The surface this nanobody covers, on a bacterial DUF2769 domain-containing protein, is a patchwork of helices and loops. Helices near the target's N terminus offer charged and aromatic side chains, beside a hydrophobic loop and a further helix that leads into a glycine-rich tail.

Target sequence: MGKYDRIDKFGIEKMEKAEYQKRQDYVLKKCKCPACPTYVAGDAPTGYCFPLIGTSKKIQWEKDCVCQTCAIYKEYELTHTFYCTRCSQVCQALKVEGISDQGGGG

Starting nanobody sequence: QVQLVESGGGLVQAGGSLRLSCAASGITGFILEMAWYRQDPGKQRALVARIFIGGSTKYDDSVKGRFTISRDNAKNTVHLQMNSLKPEDTAVYYCNAFGAGYWSDYWGQGTQVTVSS

All structures and binding changes here are computed predictions, with nothing measured at the bench. Numbering runs sequentially along each chain, without an antibody scheme. Each mutant is built on the best design so far, the baseline, and compared with it.

The first mutant, with valine in place of Ile53, tryptophan in place of Gly55 and isoleucine in place of Tyr102, is predicted to be far less able to bind. In the baseline, Ile53 of CDR2 rests on target Leu94, while the other two only graze the target. The mutant cannot be placed reliably. Tryptophan may be too large for the space by target Tyr4 and Gln102, but the three effects cannot be separated.

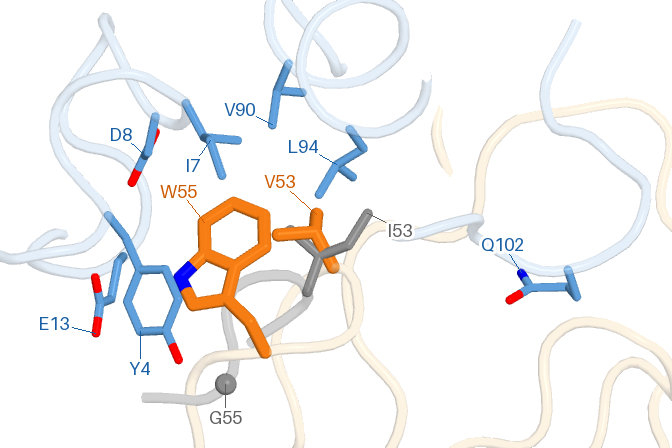
Tryptophan in place of Gly55 and valine in place of Ile53 near target Tyr4, Leu94 and Gln102, with old side chains gray, new ones orange and target residues blue. Dashes in these pictures mark polar contacts in a single prediction; the description keeps to bonds found in a majority of the models.

With valine in place of Leu32 and leucine in place of Phe52, predicted binding weakens sharply. Leu32 of CDR1 sits against target Ile12, Pro51 and Leu52, and Phe52 of CDR2 lies on target Glu13. No dependable pose emerges, perhaps because the smaller side chains leave this patch underfilled.

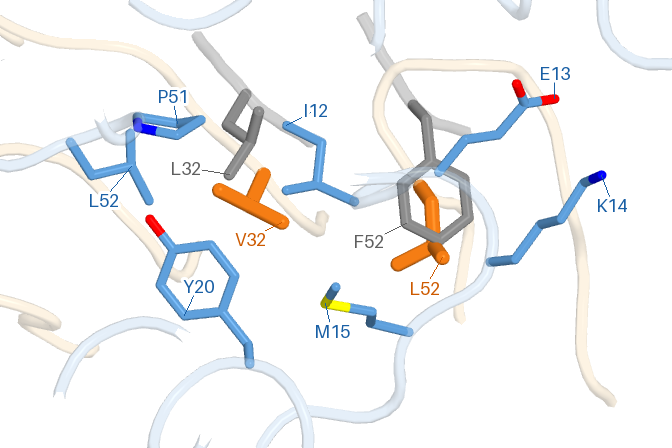
Leucine in place of Phe52 and valine in place of Leu32, near target Ile12, Glu13, Pro51 and Leu52.

For arginine in place of Gly29 and phenylalanine in place of Leu32, expected binding is lower. Gly29 has no stable contact to lose, so I suspect the ring fits poorly where leucine meets the hydrophobic loop. The mutant's placement is uncertain, however, and the arginine could contribute.

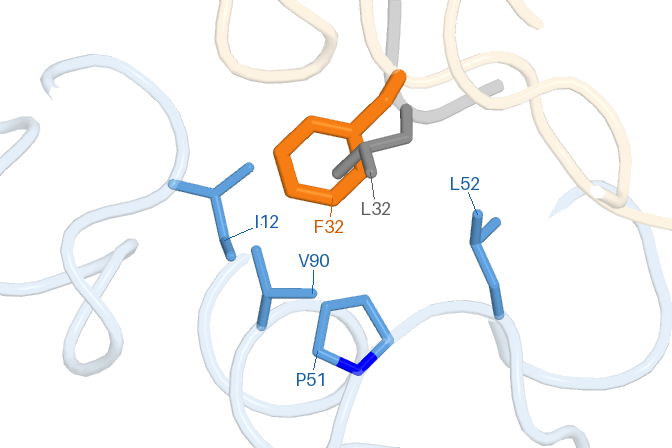
Phenylalanine in place of Leu32, near target Ile12, Pro51, Leu52 and Val90.

Tyrosine in place of Gly54, together with valine in place of Gly99, is predicted to leave the nanobody better able to bind. Gly54 only brushes the surface, whereas tyrosine lies against target Tyr4, Ile7, Asp8, Glu13 and Val90 and hydrogen bonds to Asp8. A ring with a polar tip suits that mix of greasy and acidic groups. Val99 in CDR3 makes no lasting contact, so tyrosine is the likelier contributor. Elsewhere, binder Ser56 gains packing on target Glu13, while binder Glu33 loses its packing on target Tyr20. Both substitutions enter the baseline.

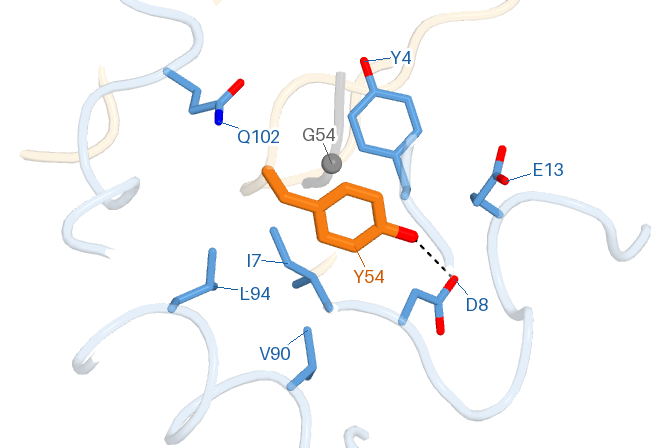
Tyrosine in place of Gly54, among target Tyr4, Ile7, Asp8, Glu13 and Val90.

With proline in place of Leu32 and leucine in place of Ile53, binding is expected to weaken greatly. The original residues touch target Pro51 and Leu52, and target Leu94, respectively. The mutant has no trustworthy pose; proline, which restricts the backbone and lacks an amide hydrogen, may distort CDR1.

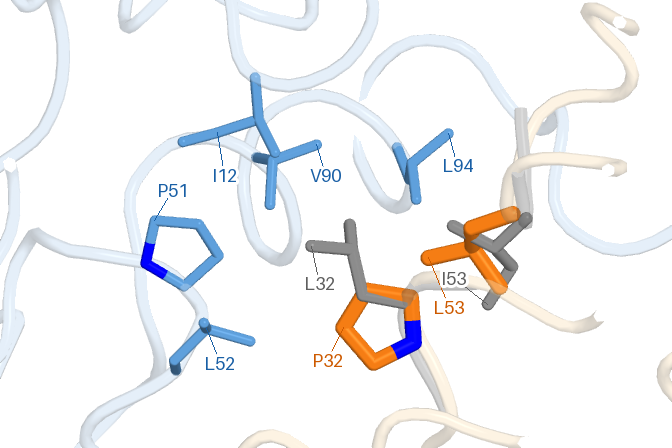
Proline in place of Leu32 and leucine in place of Ile53, overlaid on the baseline pose near target Pro51, Leu52 and Leu94.

For asparagine in place of Arg50 and alanine in place of Phe52, computed binding is far lower. Arg50 hydrogen bonds to the backbone of target Glu13, and Phe52 covers target Ile12 and Glu13. The complex is now poorly defined, plausibly because neither shorter side chain reaches that helix.

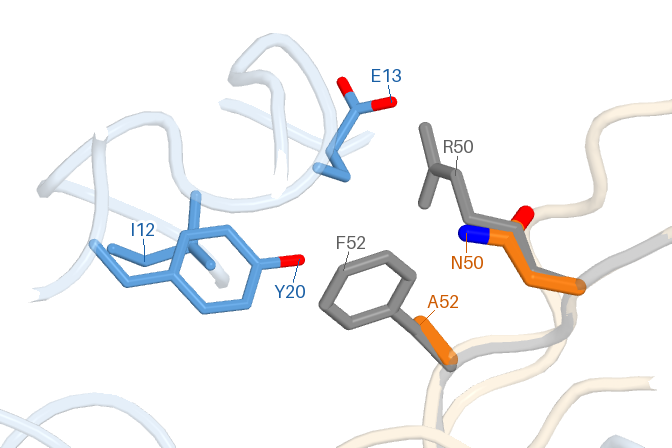
Asparagine in place of Arg50 and alanine in place of Phe52, overlaid on the baseline pose near target Ile12, Glu13 and Tyr20.

The mutant with glycine in place of Tyr54 and proline in place of Gly101 is predicted to be less able to bind. The tyrosine's packing and its bond to target Asp8 vanish. New contacts, including Pro101 against target Gly54, apparently do not compensate. This supports a role for Tyr54, though the proline may carry its own cost.

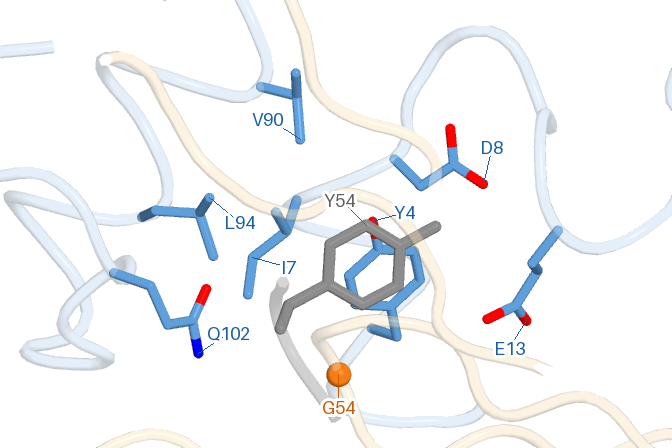
Glycine in place of Tyr54, near target Tyr4, Ile7, Asp8 and Val90.

With isoleucine in place of Tyr54 and tyrosine in place of Gly101, modelled binding falls steeply, and no clear pose remains. Isoleucine cannot supply the hydroxyl that bonds to target Asp8. Gly101 makes a backbone hydrogen bond with target Leu52, a close approach that a large ring might obstruct.

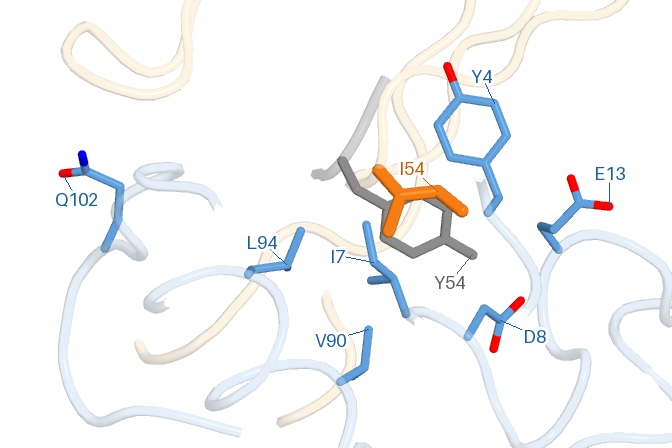
Isoleucine in place of Tyr54, near target Tyr4, Ile7, Asp8 and Val90.

For tyrosine in place of each of Glu33, Phe98 and Asp105, predicted binding is much lower. In the baseline, Glu33 hydrogen bonds to target Tyr20, Phe98 contacts target Lys17, Tyr20 and Leu52, and Asp105 forms a salt bridge with that lysine. Without a reliable pose, lost charge pairing and crowding are only reasonable guesses.

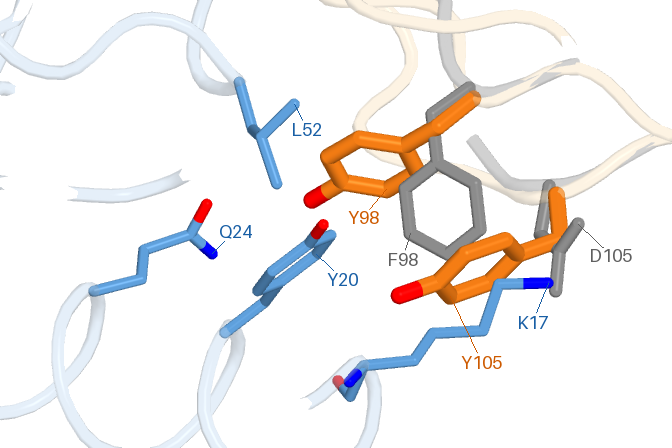
Tyrosines in place of Phe98 and Asp105, overlaid on the baseline pose near target Lys17, Tyr20 and Leu52.

Leucine in place of Phe30, valine in place of Ile53 and leucine in place of Phe98 are together expected to leave the nanobody better able to bind. Position 30 trades target Val90, Cys91 and Leu94 for the tail, touching Asp101 and Gly106 and making a backbone bond with Gly105. Val53 retains target Leu94, and Leu98 keeps target Tyr20 and Leu52 while releasing Lys17. Smaller hydrophobic groups may let the loops settle more comfortably. All three are carried forward, which suggests that valine alone does not explain the first mutant's decline.

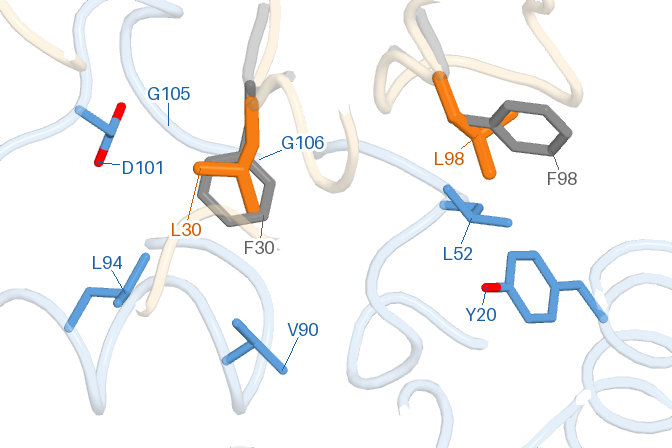
Leucines in place of Phe30 and Phe98, near target Tyr20, Leu52, Leu94, Asp101 and Gly105.

With phenylalanine in place of Ser56 and alanine in place of Gly101, the interaction is predicted to weaken severely. Ser56 fits against target Tyr4 and Glu13, hydrogen bonding to the latter, which phenylalanine cannot do. Alanine might also disturb the backbone bond from position 101 to target Leu52. No credible pose distinguishes these explanations.

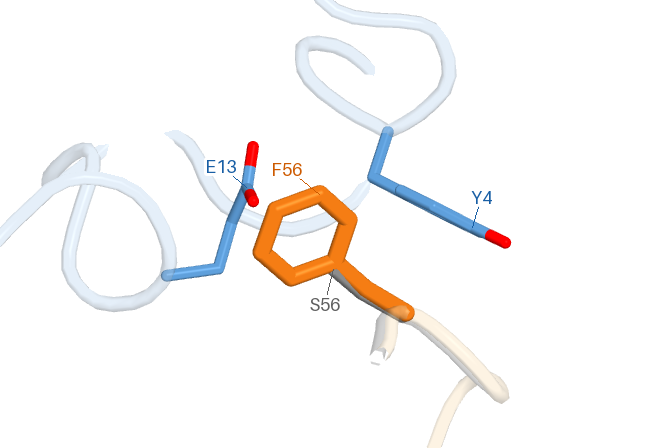
Phenylalanine in place of Ser56, overlaid on the baseline pose beside target Tyr4 and Glu13.

For glycine in place of Thr28 and alanine in place of Tyr102, computed binding is about steady. Thr28 only skims target Gly103, and Tyr102 bonds to target Leu52 through its backbone. Neither replacement keeps a consistent contact, so these side chains seem to add little here. The baseline stays as it is.

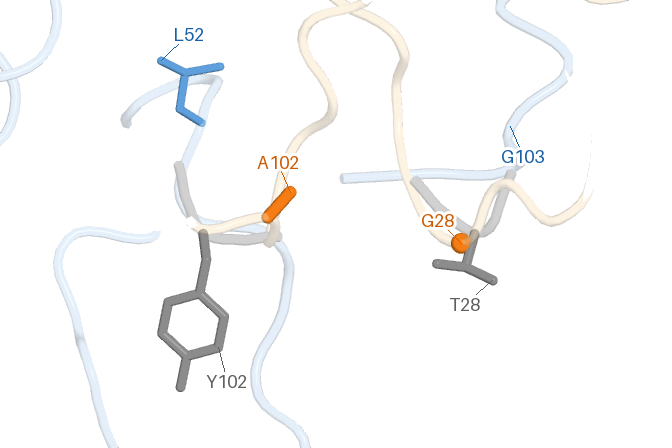
Alanine in place of Tyr102 and glycine in place of Thr28, near target Leu52 and Gly103.

The mutant with histidine in place of Ile27, tryptophan in place of Ala100 and valine in place of Gly101 is predicted to be much less able to bind. Ile27 is peripheral, but Ala100 nestles against target Leu52 and Gly106, next to the backbone bond made by Gly101. Added bulk could push CDR3 off the target loop, though the mutant's position is unresolved.

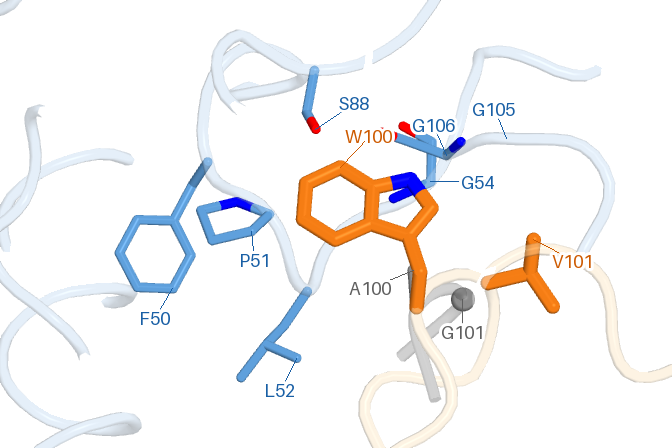
Tryptophan in place of Ala100 and valine in place of Gly101, overlaid on the baseline pose near target Pro51, Leu52 and Gly106.

With glutamate in place of Asn96, tryptophan in place of Gly101 and glutamate in place of Asp105, expected binding drops sharply. Asn96 and Asp105 both hold target Lys17, by a hydrogen bond and a salt bridge. Glutamates suit lysine in charge but may be too long, and tryptophan may crowd the loop. Again there is no firm pose to inspect.

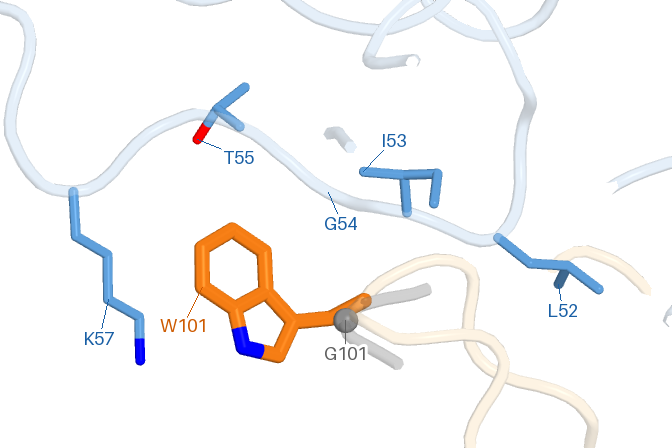
Tryptophan in place of Gly101, overlaid on the baseline pose near target Leu52, Ile53 and Gly54.

For phenylalanine in place of Leu32 and leucine in place of Arg50, modelled binding is far lower, with no convincing pose. Arg50 now hydrogen bonds to target Tyr20 and the backbones of Glu13 and Met15, which a leucine side chain cannot do. The ring at 32 may again fit badly against target Pro51 and Leu52.

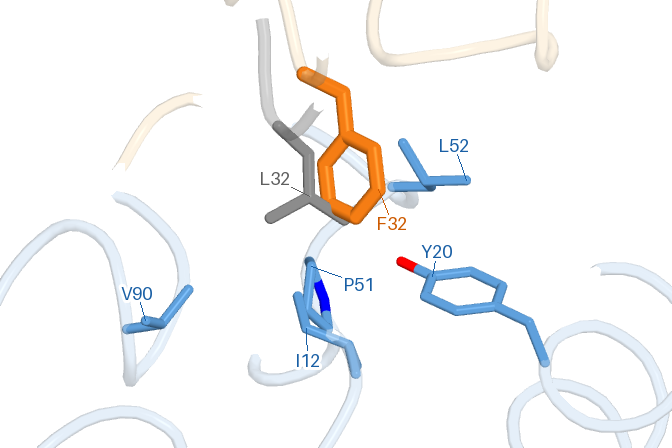
Phenylalanine in place of Leu32, near target Ile12, Tyr20, Pro51 and Leu52.

Valine in place of Glu33, with leucine in place of Ser104, is predicted to leave the nanobody better able to bind. Val33 gives up the hydrogen bond to target Tyr20 and hardly touches it, while position 104 has no persistent contact before or after. The gains lie elsewhere: binder Phe52 meets target Tyr20, Val53 meets target Asp101, and Tyr102 meets target Gln24, although Arg50 loses its bonds to target Met15 and Tyr20. Removing a charge may ease hydrophobic packing, but the contacts do not settle the cause. Both substitutions are kept.

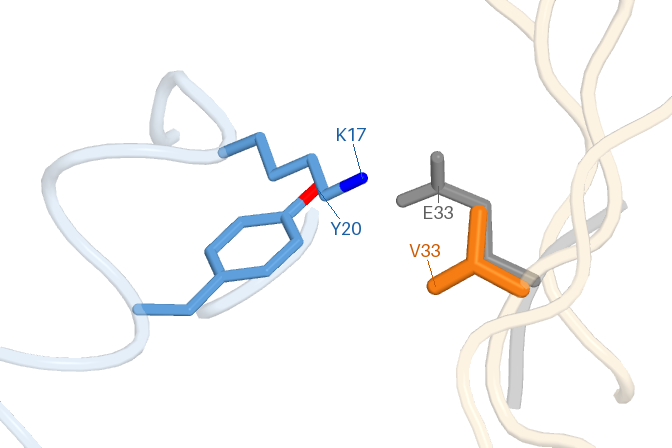
Valine in place of Glu33, near target Lys17 and Tyr20.

That mutant is the best design overall, predicted to bind far better than the start. It carries Leu30, Val33, Val53, Tyr54, Leu98, Val99 and Leu104.

Final sequence: QVQLVESGGGLVQAGGSLRLSCAASGITGLILVMAWYRQDPGKQRALVARIFVYGSTKYDDSVKGRFTISRDNAKNTVHLQMNSLKPEDTAVYYCNALVAGYWLDYWGQGTQVTVSS

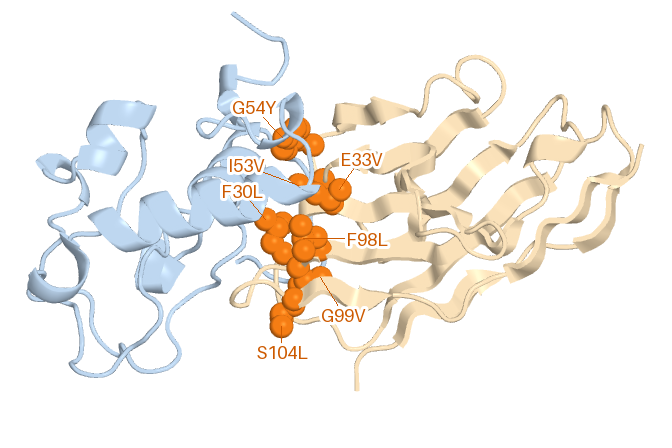
The whole final complex, with the target pale blue, the binder pale orange and side chains that differ from the start as orange spheres.

The predictions favor a binder anchored through CDR2, with tyrosine at 54 reaching target Asp8 and its hydrophobic neighbours, a small hydrogen bonding residue at 56 for target Glu13, and arginine at 50 and phenylalanine at 52 along the same helix. They favor moderate aliphatic side chains at binder positions 30, 33, 53 and 98, and leucine at 32 against target Pro51 and Leu52. In CDR3, they favor small residues at 100 and 101 that let the backbone pair with target Leu52 and Ile53, and Asn96 and Asp105 around target Lys17. Binder Trp103, never varied, spans helix and loop.

Since every mutant combines substitutions, these individual preferences remain inferences. On that footing, the things to avoid are bulk at binder positions 55, 56, 100 and 101, reshaping Leu32, shortening Arg50 or Phe52, and disturbing the polar partners of target Lys17.